The target was a predicted enzyme of the cupin superfamily from Serpentinimonas maccroryi.

Target sequence: MSEHDLFRFGPLPSGEPELSRPRRDRRIAGLPLRQTWDLLDAPLQGARTFSTGLWRCEVGEWAIAFGPTEREVFTVLEGRCRIRRDDGSHVEAGPGQTIHIPPGFTGSFQVLEAVLKVYVIVE

Starting minibinder: DEEEFLRTPAAREIRRALEAKAREIARRRGGRSLPWLIAFALRLLRILGLGDPRFPRLPLPLPLDDDDDVDDIIELQVAFAQAVVAYRQRQQ

This is the structural model for those sequences.
Amino acid sequence: MSEHDLFRFGPLPSGEPELSRPRRDRRIAGLPLRQTWDLLDAPLQGARTFSTGLWRCEVGEWAIAFGPTEREVFTVLEGRCRIRRDDGSHVEAGPGQTIHIPPGFTGSFQVLEAVLKVYVIVE
Amino acid sequence: DEEEFLRTPAAREIRRALEAKAREIARRRGGRSLPWLIAFALRLLRILGLGDPRFPRLPLPLPLDDDDDVDDIIELQVAFAQAVVAYRQRQQ
């Protein structure tokens, strides 16, 4: 039952993650460090790209605005987050739950408990 | 190593889940062959399951041509992630 159970999510893809924090002009709460392991990229028809990987983020919140062809589907492995709409409503995901952020979406990404997720982004 | 990883109980269970999803997609769509979906599912298992960049990257089996191909791949990735969570929860 050990650490051999598939792999460790988190800092564990053996390469260094790309580090980032939300831009100051989009930051709503906290100063969360984001870690991205982009493990597969592929071109798509129409000059779009497909990418998938692992992402870890500390507690915090920042504004997001998705492009007209940009979408993301992610499944939470650890932690809890909310995708908040401009009208104040939200969808929430904890472990095993999936969120789809559609093209053109505006609102915020709120991390309630430090998140580990597996994502697909098309853009 | 990759062969050792693929023999683990976790990898076997997750592969079965991915293959089941691939069969479901093939039955529903008819537009993408089952062998392609299986090959892609195994690639997801290797890349996301091992997470080790030292393994040679292989190109995707076929070009991604349209939004239906993207939707199929998203379904497979979600099936992968959900199987991982389910496995981890049973181990607790």
């Amino acid at each position: 039952m050990s650490e051999h159970d598939l792999f460790r999510f988190g800092p564990l893809p053996s390469g260094e993650p790309e580090l980032s924090r939300p831009r100051r002009d989009r930051r709503i709460a906290g100063l969360p460090l984001r870690q991205t392991w982009d493990l597969l990229d592929a071109p798509l028809q129409g000059a779009r790209t497909f990418s998938t990987g692992l992402w870890r983020c500390e507690v915090g919140e920042w504004a997001i605005a998705f492009g007209p062809t940009e979408r993301e589907v992610f499944t939470v492995l650890e932690g809890r987050c909310r995708i908040r709409r401009d009208d104040g409503s939200h969808v929430e995901a904890g472990p095993g739950q999936t969120i789809h952020i559609p093209p053109g979406f505006t609102g915020s990404f709120q991390v309630l408990e430090a998140v580990l997720k597996v994502y697909v982004i098309v853009e | 190593d990759e062969e050792e990883f693929l023999r683990t109980p976790a990898a076997r269970e997750i592969r079965r889940a991915l293959e089941a999803k691939a069969r479901e997609i093939a039955r529903r769509r008819g537009g993408r062959s089952l062998p392609w979906l299986i090959a892609f599912a195994l690639r997801l298992l290797r890349i996301l399951g091992l997470g080790d960049p030292r393994f040679p990257r292989l190109p995707l089996p076929l070009p991604l041509d349209d939004d239906d191909d993207v939707d199929d791949i998203i379904e497979l990735q979600v099936a992968f992630a959900q199987a991982v969570v389910a496995y981890r929860q049973r181990q607790q």

All structures and effects on binding were computed, not measured, and may be mistaken.

The first variant carried L6R in binder helix 1, and computed binding went up. Neither leucine nor arginine kept a steady hold on the target. The pose shifted, however, bringing binder F40, I47 and L60 against target T52, W37 and L40, respectively. The benefit was presumably indirect, and this variant became the parent.

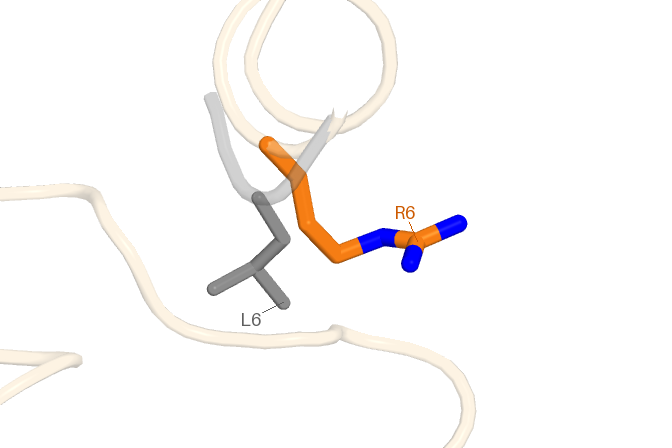
L6R with the old binder laid onto the new pose, the old side chain gray and the new one orange; target residues, blue in the close-ups, were too distant to draw here. Throughout, dashed lines are the polar contacts of just the one model drawn; the text counts only contacts that most of the models share.

Pairing D66Q in a loop with Q77L in helix 4 was predicted to be very harmful. Binder residue 66 only grazed target Q45 in either form. Leucine at 77 still lay against target V118, but could not make the glutamine's hydrogen bond to target T52, and binder F40 and R43 came away from target L39. The lost hydrogen bond was a plausible cause, though the swaps were not separated.

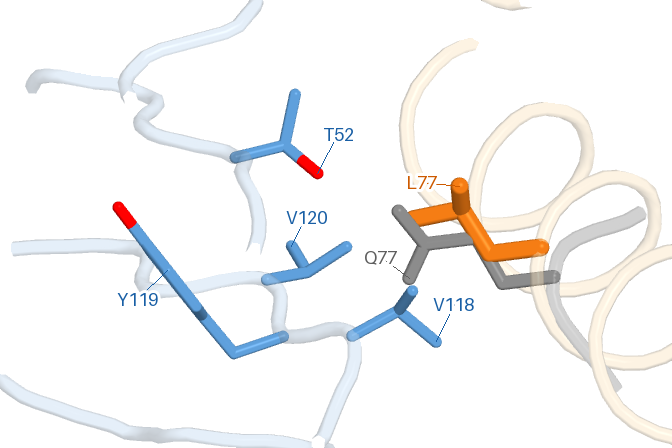
Q77L beside target T52, V118, Y119 and V120.

With Q77E, A81E and Y87L, all in helix 4, computed binding fell sharply. The binder could no longer be placed reliably on the target. In the parent, Q77 had bonded to target T52, A81 had nestled against target T75 and L77, and Y87 had lacked a steady partner. Burying carboxylates on that largely nonpolar surface was probably costly.

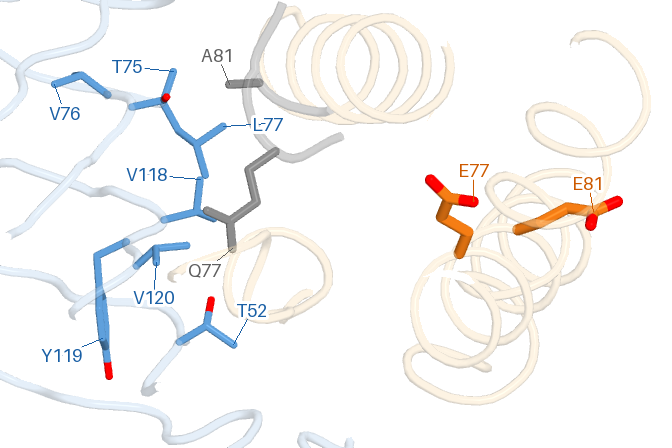
Q77E and A81E laid onto the parent's pose, near target T52, T75, L77 and V118.

A variant with L37I in helix 3 and P56R in a loop was predicted to bind more weakly. Neither site held a lasting contact with the target before or after. Elsewhere, binder R43 and I47 left target L39 and W37, while binder Q77 gained a hydrogen bond to the backbone of target Y119. Contacts at the swapped sites did not explain the result.

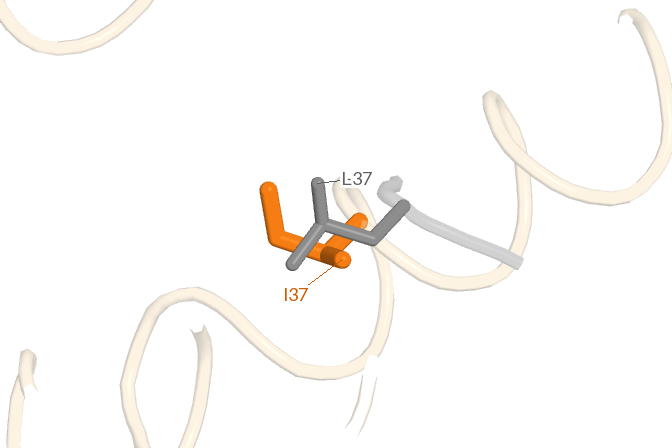
L37I, with no target residue near enough to draw.

Y87W in helix 4 was predicted to be harmless, leaving computed binding about level. Like the tyrosine, the tryptophan found no steady partner on the target, which may be why exchanging the rings mattered so little. The parent was kept.

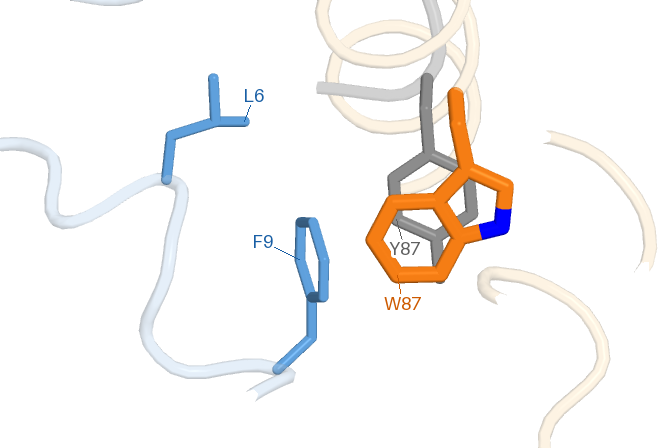
Y87W with target L6 and F9.

The predicted effect of D65S, I73K and Y87I together was strongly negative. Binder loop residue 65 still brushed target Q45, and residue 87 stayed out of contact. In helix 4, K73 met target F50 as isoleucine had, but brought a charge to a hydrophobic spot. The pose moved, with binder F40 leaving target L39 and T52 for F50. The lysine was the likeliest culprit, though it was not tested alone.

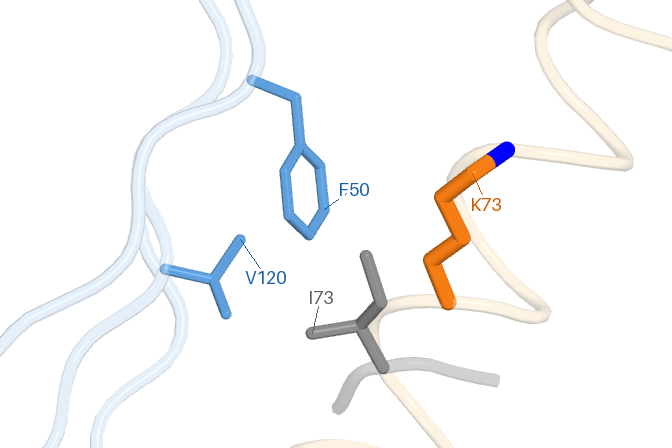
I73K next to target F50 and V120.

V70F, in helix 4, was expected to reduce affinity. Valine had fitted among target L44, F50 and V122, whereas phenylalanine reached target R71, V120 and V122. The binder shifted, and its F40 lost target L39 and T52. The ring seemed too bulky for the valine's place.

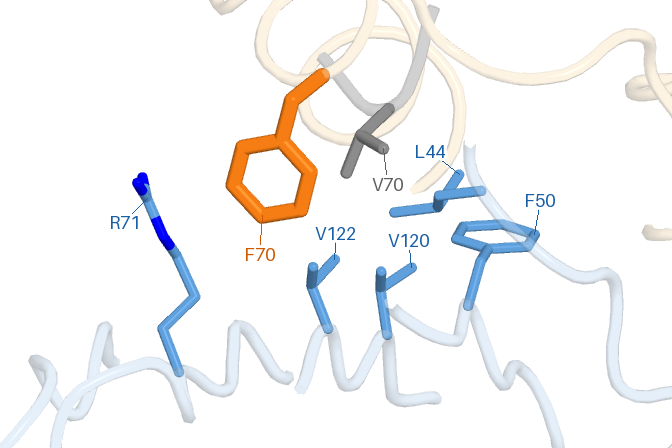
V70F among target L44, F50, R71, V120 and V122.

Computed binding also went down with V70I. Isoleucine retained target L44 and V122 but lost F50. Both larger side chains had thus given up that aromatic neighbor, suggesting that size mattered here as well as hydrophobicity.

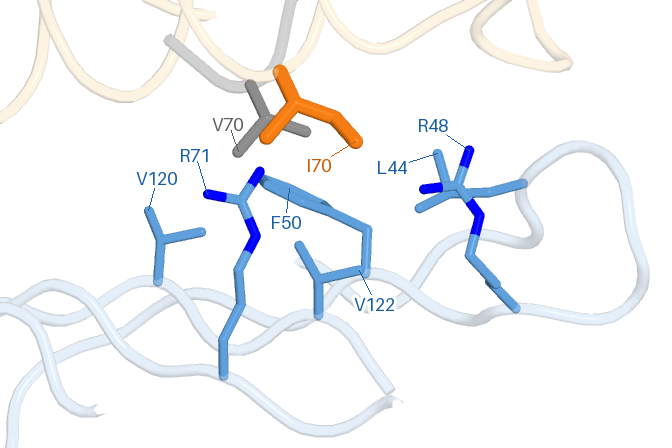
V70I with target L44, F50 and V122.

Combining L64G in a loop with D67W in helix 4 was predicted to be harmful. Glycine had no side chain to replace the leucine's contact with target L44 and F50. Tryptophan lay along target R48, R71 and V122, but forfeited the aspartate's salt bridge to R48. Either loss could have outweighed the new contacts, which included hydrogen bonds from binder Q77 to the target backbone.

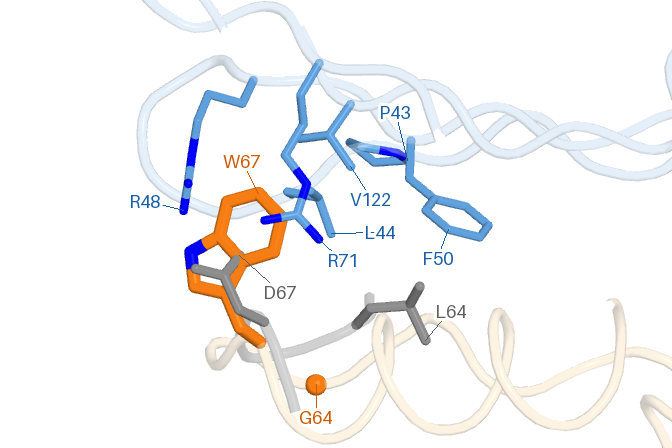
L64G and D67W near target L44, R48, F50, R71 and V122.

A variant with F55V in a loop and Q77N and V78I in helix 4 was predicted to bind more tightly. Binder residue 55 remained without a steady contact, and residue 78 still only skimmed target T75 and T98. Asparagine preserved the hydrogen bond to target T52 and the contact with V118. Its shorter amide may have done the same job with less flexibility, but the contacts did not single out any swap. This became the parent, with L6R retained.

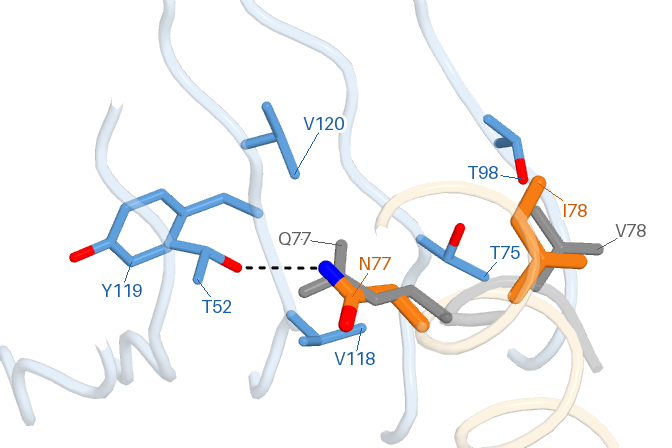
Q77N and V78I with target T52, T75, T98 and V118.

V85M, late in helix 4, sent computed binding far down. Methionine kept the valine's neighbors, target L77 and P95, and added G96. Yet binder A81 lost target L77, and binder L62 and L64 lost target L40 and L44. The longer side chain may have propped the binder away from its other contacts.

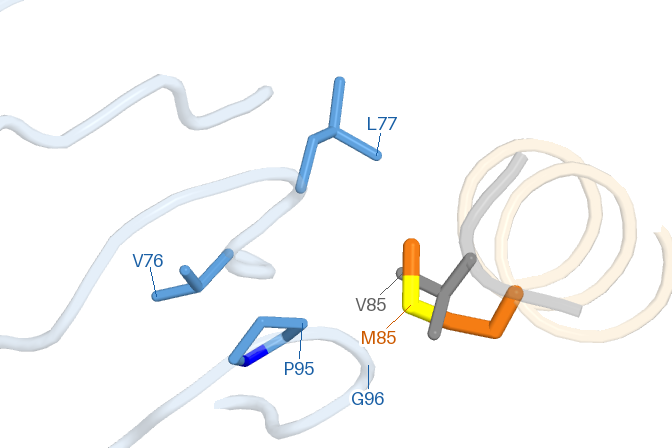
V85M beside target L77, P95 and G96.

For N77T alone, the predicted effect was negative. Threonine touched target V118 and V120 but did not hydrogen-bond to T52, and binder R88 parted from target F9. This isolated swap suggested that polarity was not enough, and that the site favored the reach and geometry of an amide.

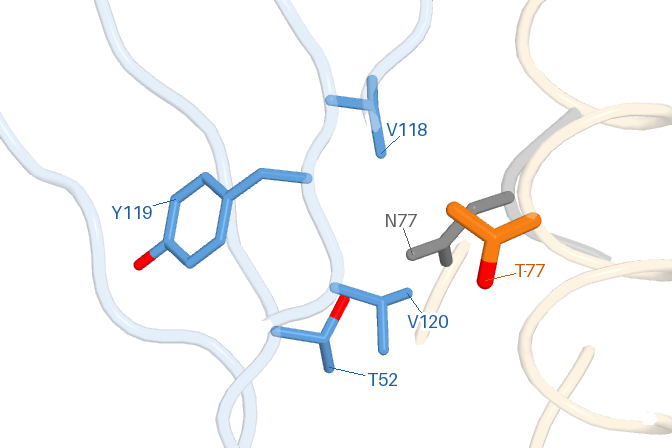
N77T with target T52, V118 and V120.

Together, N77H and Y87W were expected to reduce affinity greatly. Histidine bonded to the backbone of target V118 instead of to T52, while the tryptophan reached target F9. The pose changed, separating binder F40, I47 and L62 from target L39, W37 and L40. Since Y87W had been neutral in an earlier parent, histidine was the stronger suspect.

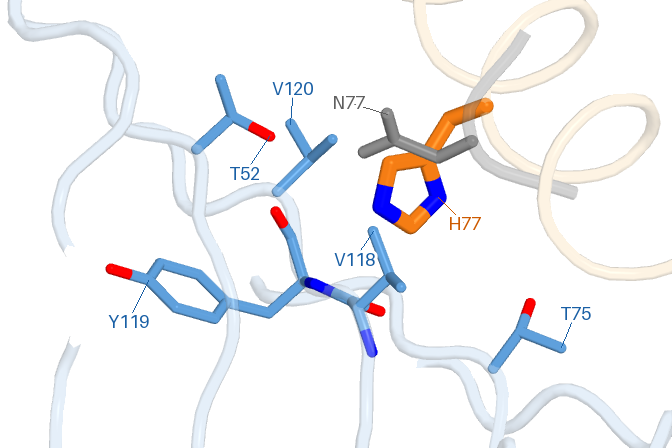
N77H among target T52, V118, Y119 and V120.

Computed binding dropped steeply for E4R, L62T and N77H. Binder R4, in helix 1, had no stable target contact. The loop swap at 62 traded leucine's hydrophobic contact with target L40 for a glancing touch on A42. Histidine rested on target V118 and V120, again without the bond to T52. Both the loop swap and the histidine could have contributed.

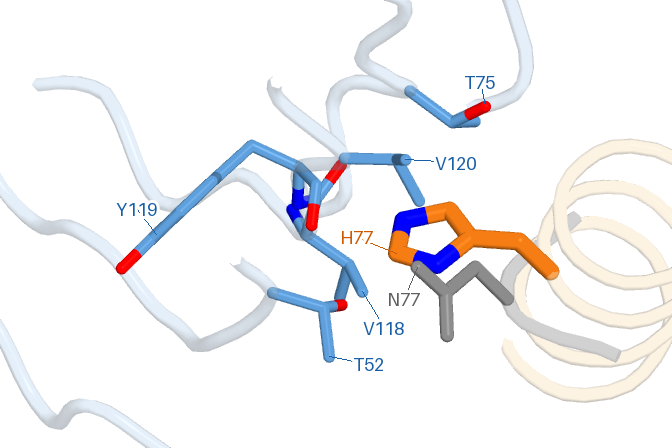
N77H near target T52, V118 and V120.

R88A, near the end of helix 4, was predicted to weaken binding. Arginine had lain against target F9 and E78 and formed a salt bridge with the latter, while alanine touched only target F7. Both the length and the positive charge of arginine appeared useful.

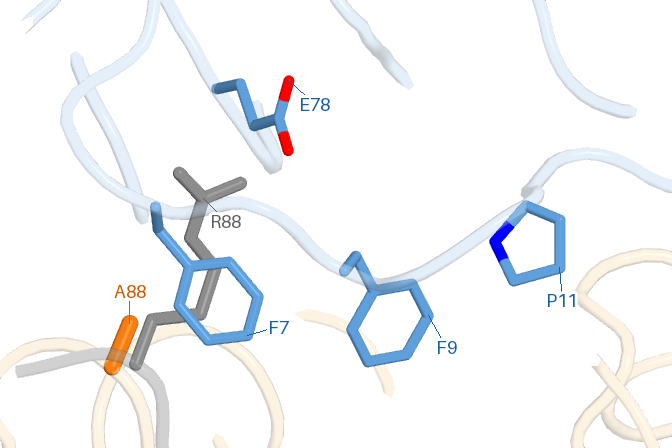
R88A with target F7, F9 and E78.

The pair F40L and D65G lowered computed binding. In helix 3, phenylalanine had covered target L39 and T52, whereas leucine scarcely reached L39. In the loop, the backbone hydrogen bond from binder residue 65 to target Q45 disappeared, perhaps because glycine loosened the chain. Binder L62 also lost target L40. The cost could not be assigned to either swap.

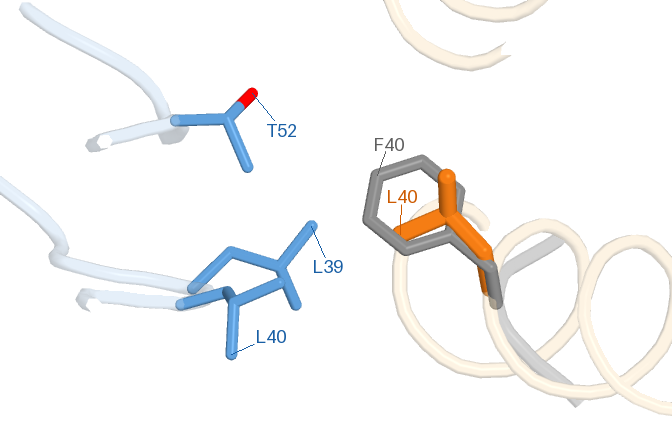
F40L beside target L39, L40 and T52.

A variant carrying V70I, I74R and R88V in helix 4 was predicted to bind far more weakly. No dependable arrangement of the complex emerged. Binder I74 had sat on target V73 and V120, a nonpolar patch probably ill suited to arginine. V70I had already been unfavorable alone, and valine at 88 could not form the salt bridge to target E78, so the penalties may have accumulated.

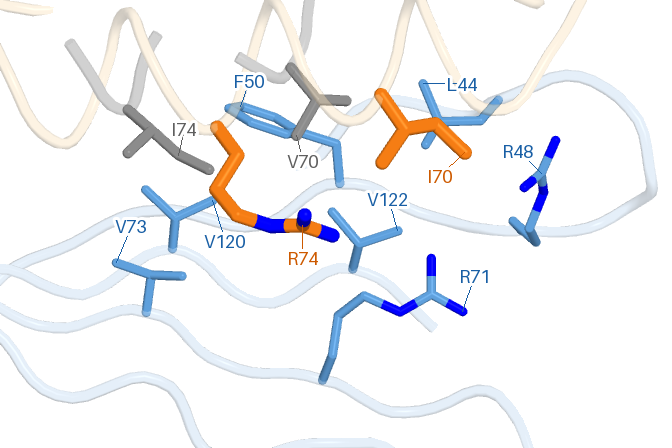
V70I and I74R with target L44, F50, R71, V73 and V120.

The predicted effect of I47L, N77S and Y87W was negative. In helix 3, leucine kept target W37, L39 and L54 and added G53, but the backbone hydrogen bond to target S14 was gone. Binder W87 met target F9. Serine lost the bond to target T52 and hardly reached V118 or V120, consistent with a preference for an amide at binder position 77.

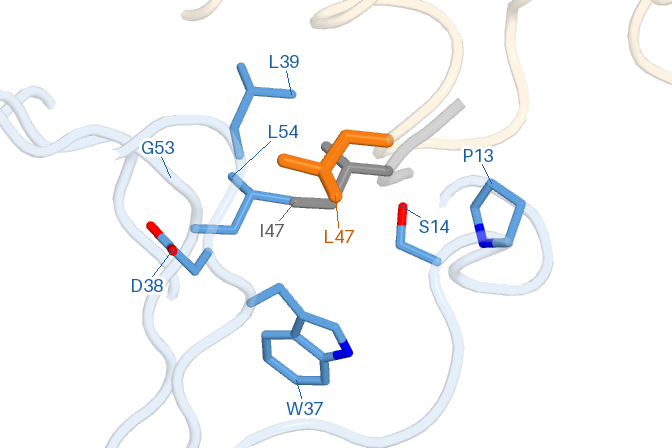
I47L among target S14, W37, L39, G53 and L54.

I47L with D67E was expected to enhance affinity. Leucine settled against target L39, G53 and L54, without the isoleucine's contacts to S14 and W37. The longer acid at binder position 67 formed a salt bridge with target R71 in place of R48. Binder Q82 gained a hydrogen bond to the backbone of target G96, while binder L62 left target L40. The new charge pairing may have helped, but neither swap was tested alone. Both were kept.

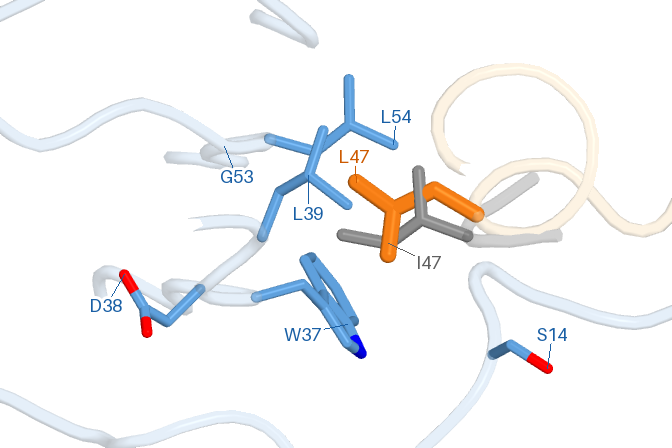
I47L with target W37, L39, G53 and L54.

That variant was the best overall. It carried L6R, I47L, F55V, D67E, Q77N and V78I, had a confidently modelled interface, and was predicted to bind far more tightly than the start.

Final minibinder: DEEEFRRTPAAREIRRALEAKAREIARRRGGRSLPWLIAFALRLLRLLGLGDPRVPRLPLPLPLDDEDDVDDIIELNIAFAQAVVAYRQRQQ

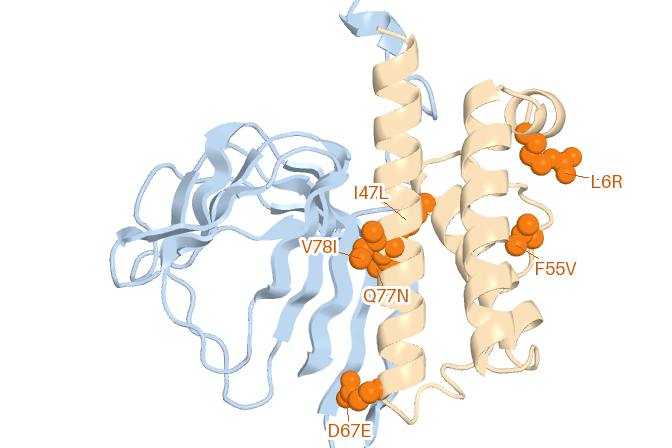
The whole final complex, with the target pale blue, the binder pale orange and the side chains that differ from the start as orange spheres.

The predictions favored a binder that covered the target's hydrophobic strands with closely sized side chains. Helix 4 carried much of the interface: V70 and I73 on target F50, I74 on target V73 and V120, A81 on target T75 and L77, and V85 on target L77 and P95. Valine fared better than the larger replacements at 70 and 85. Binder helix 3 supplied an aromatic F40 over target L39 and T52 and an aliphatic residue at 47 by target L39 and L54, while the binder's loop residue L64 covered target L44 and F50.

Among polar contacts, the predictions favored an amide at binder position 77 bonded to target T52, an acid at 67 facing target R48 or R71, and arginine at 88 paired with target E78. They disfavored variants that removed those groups, shrank binder F40 or L64, or put charges at binder positions 73, 74 or 81, although much of that evidence came from combined swaps.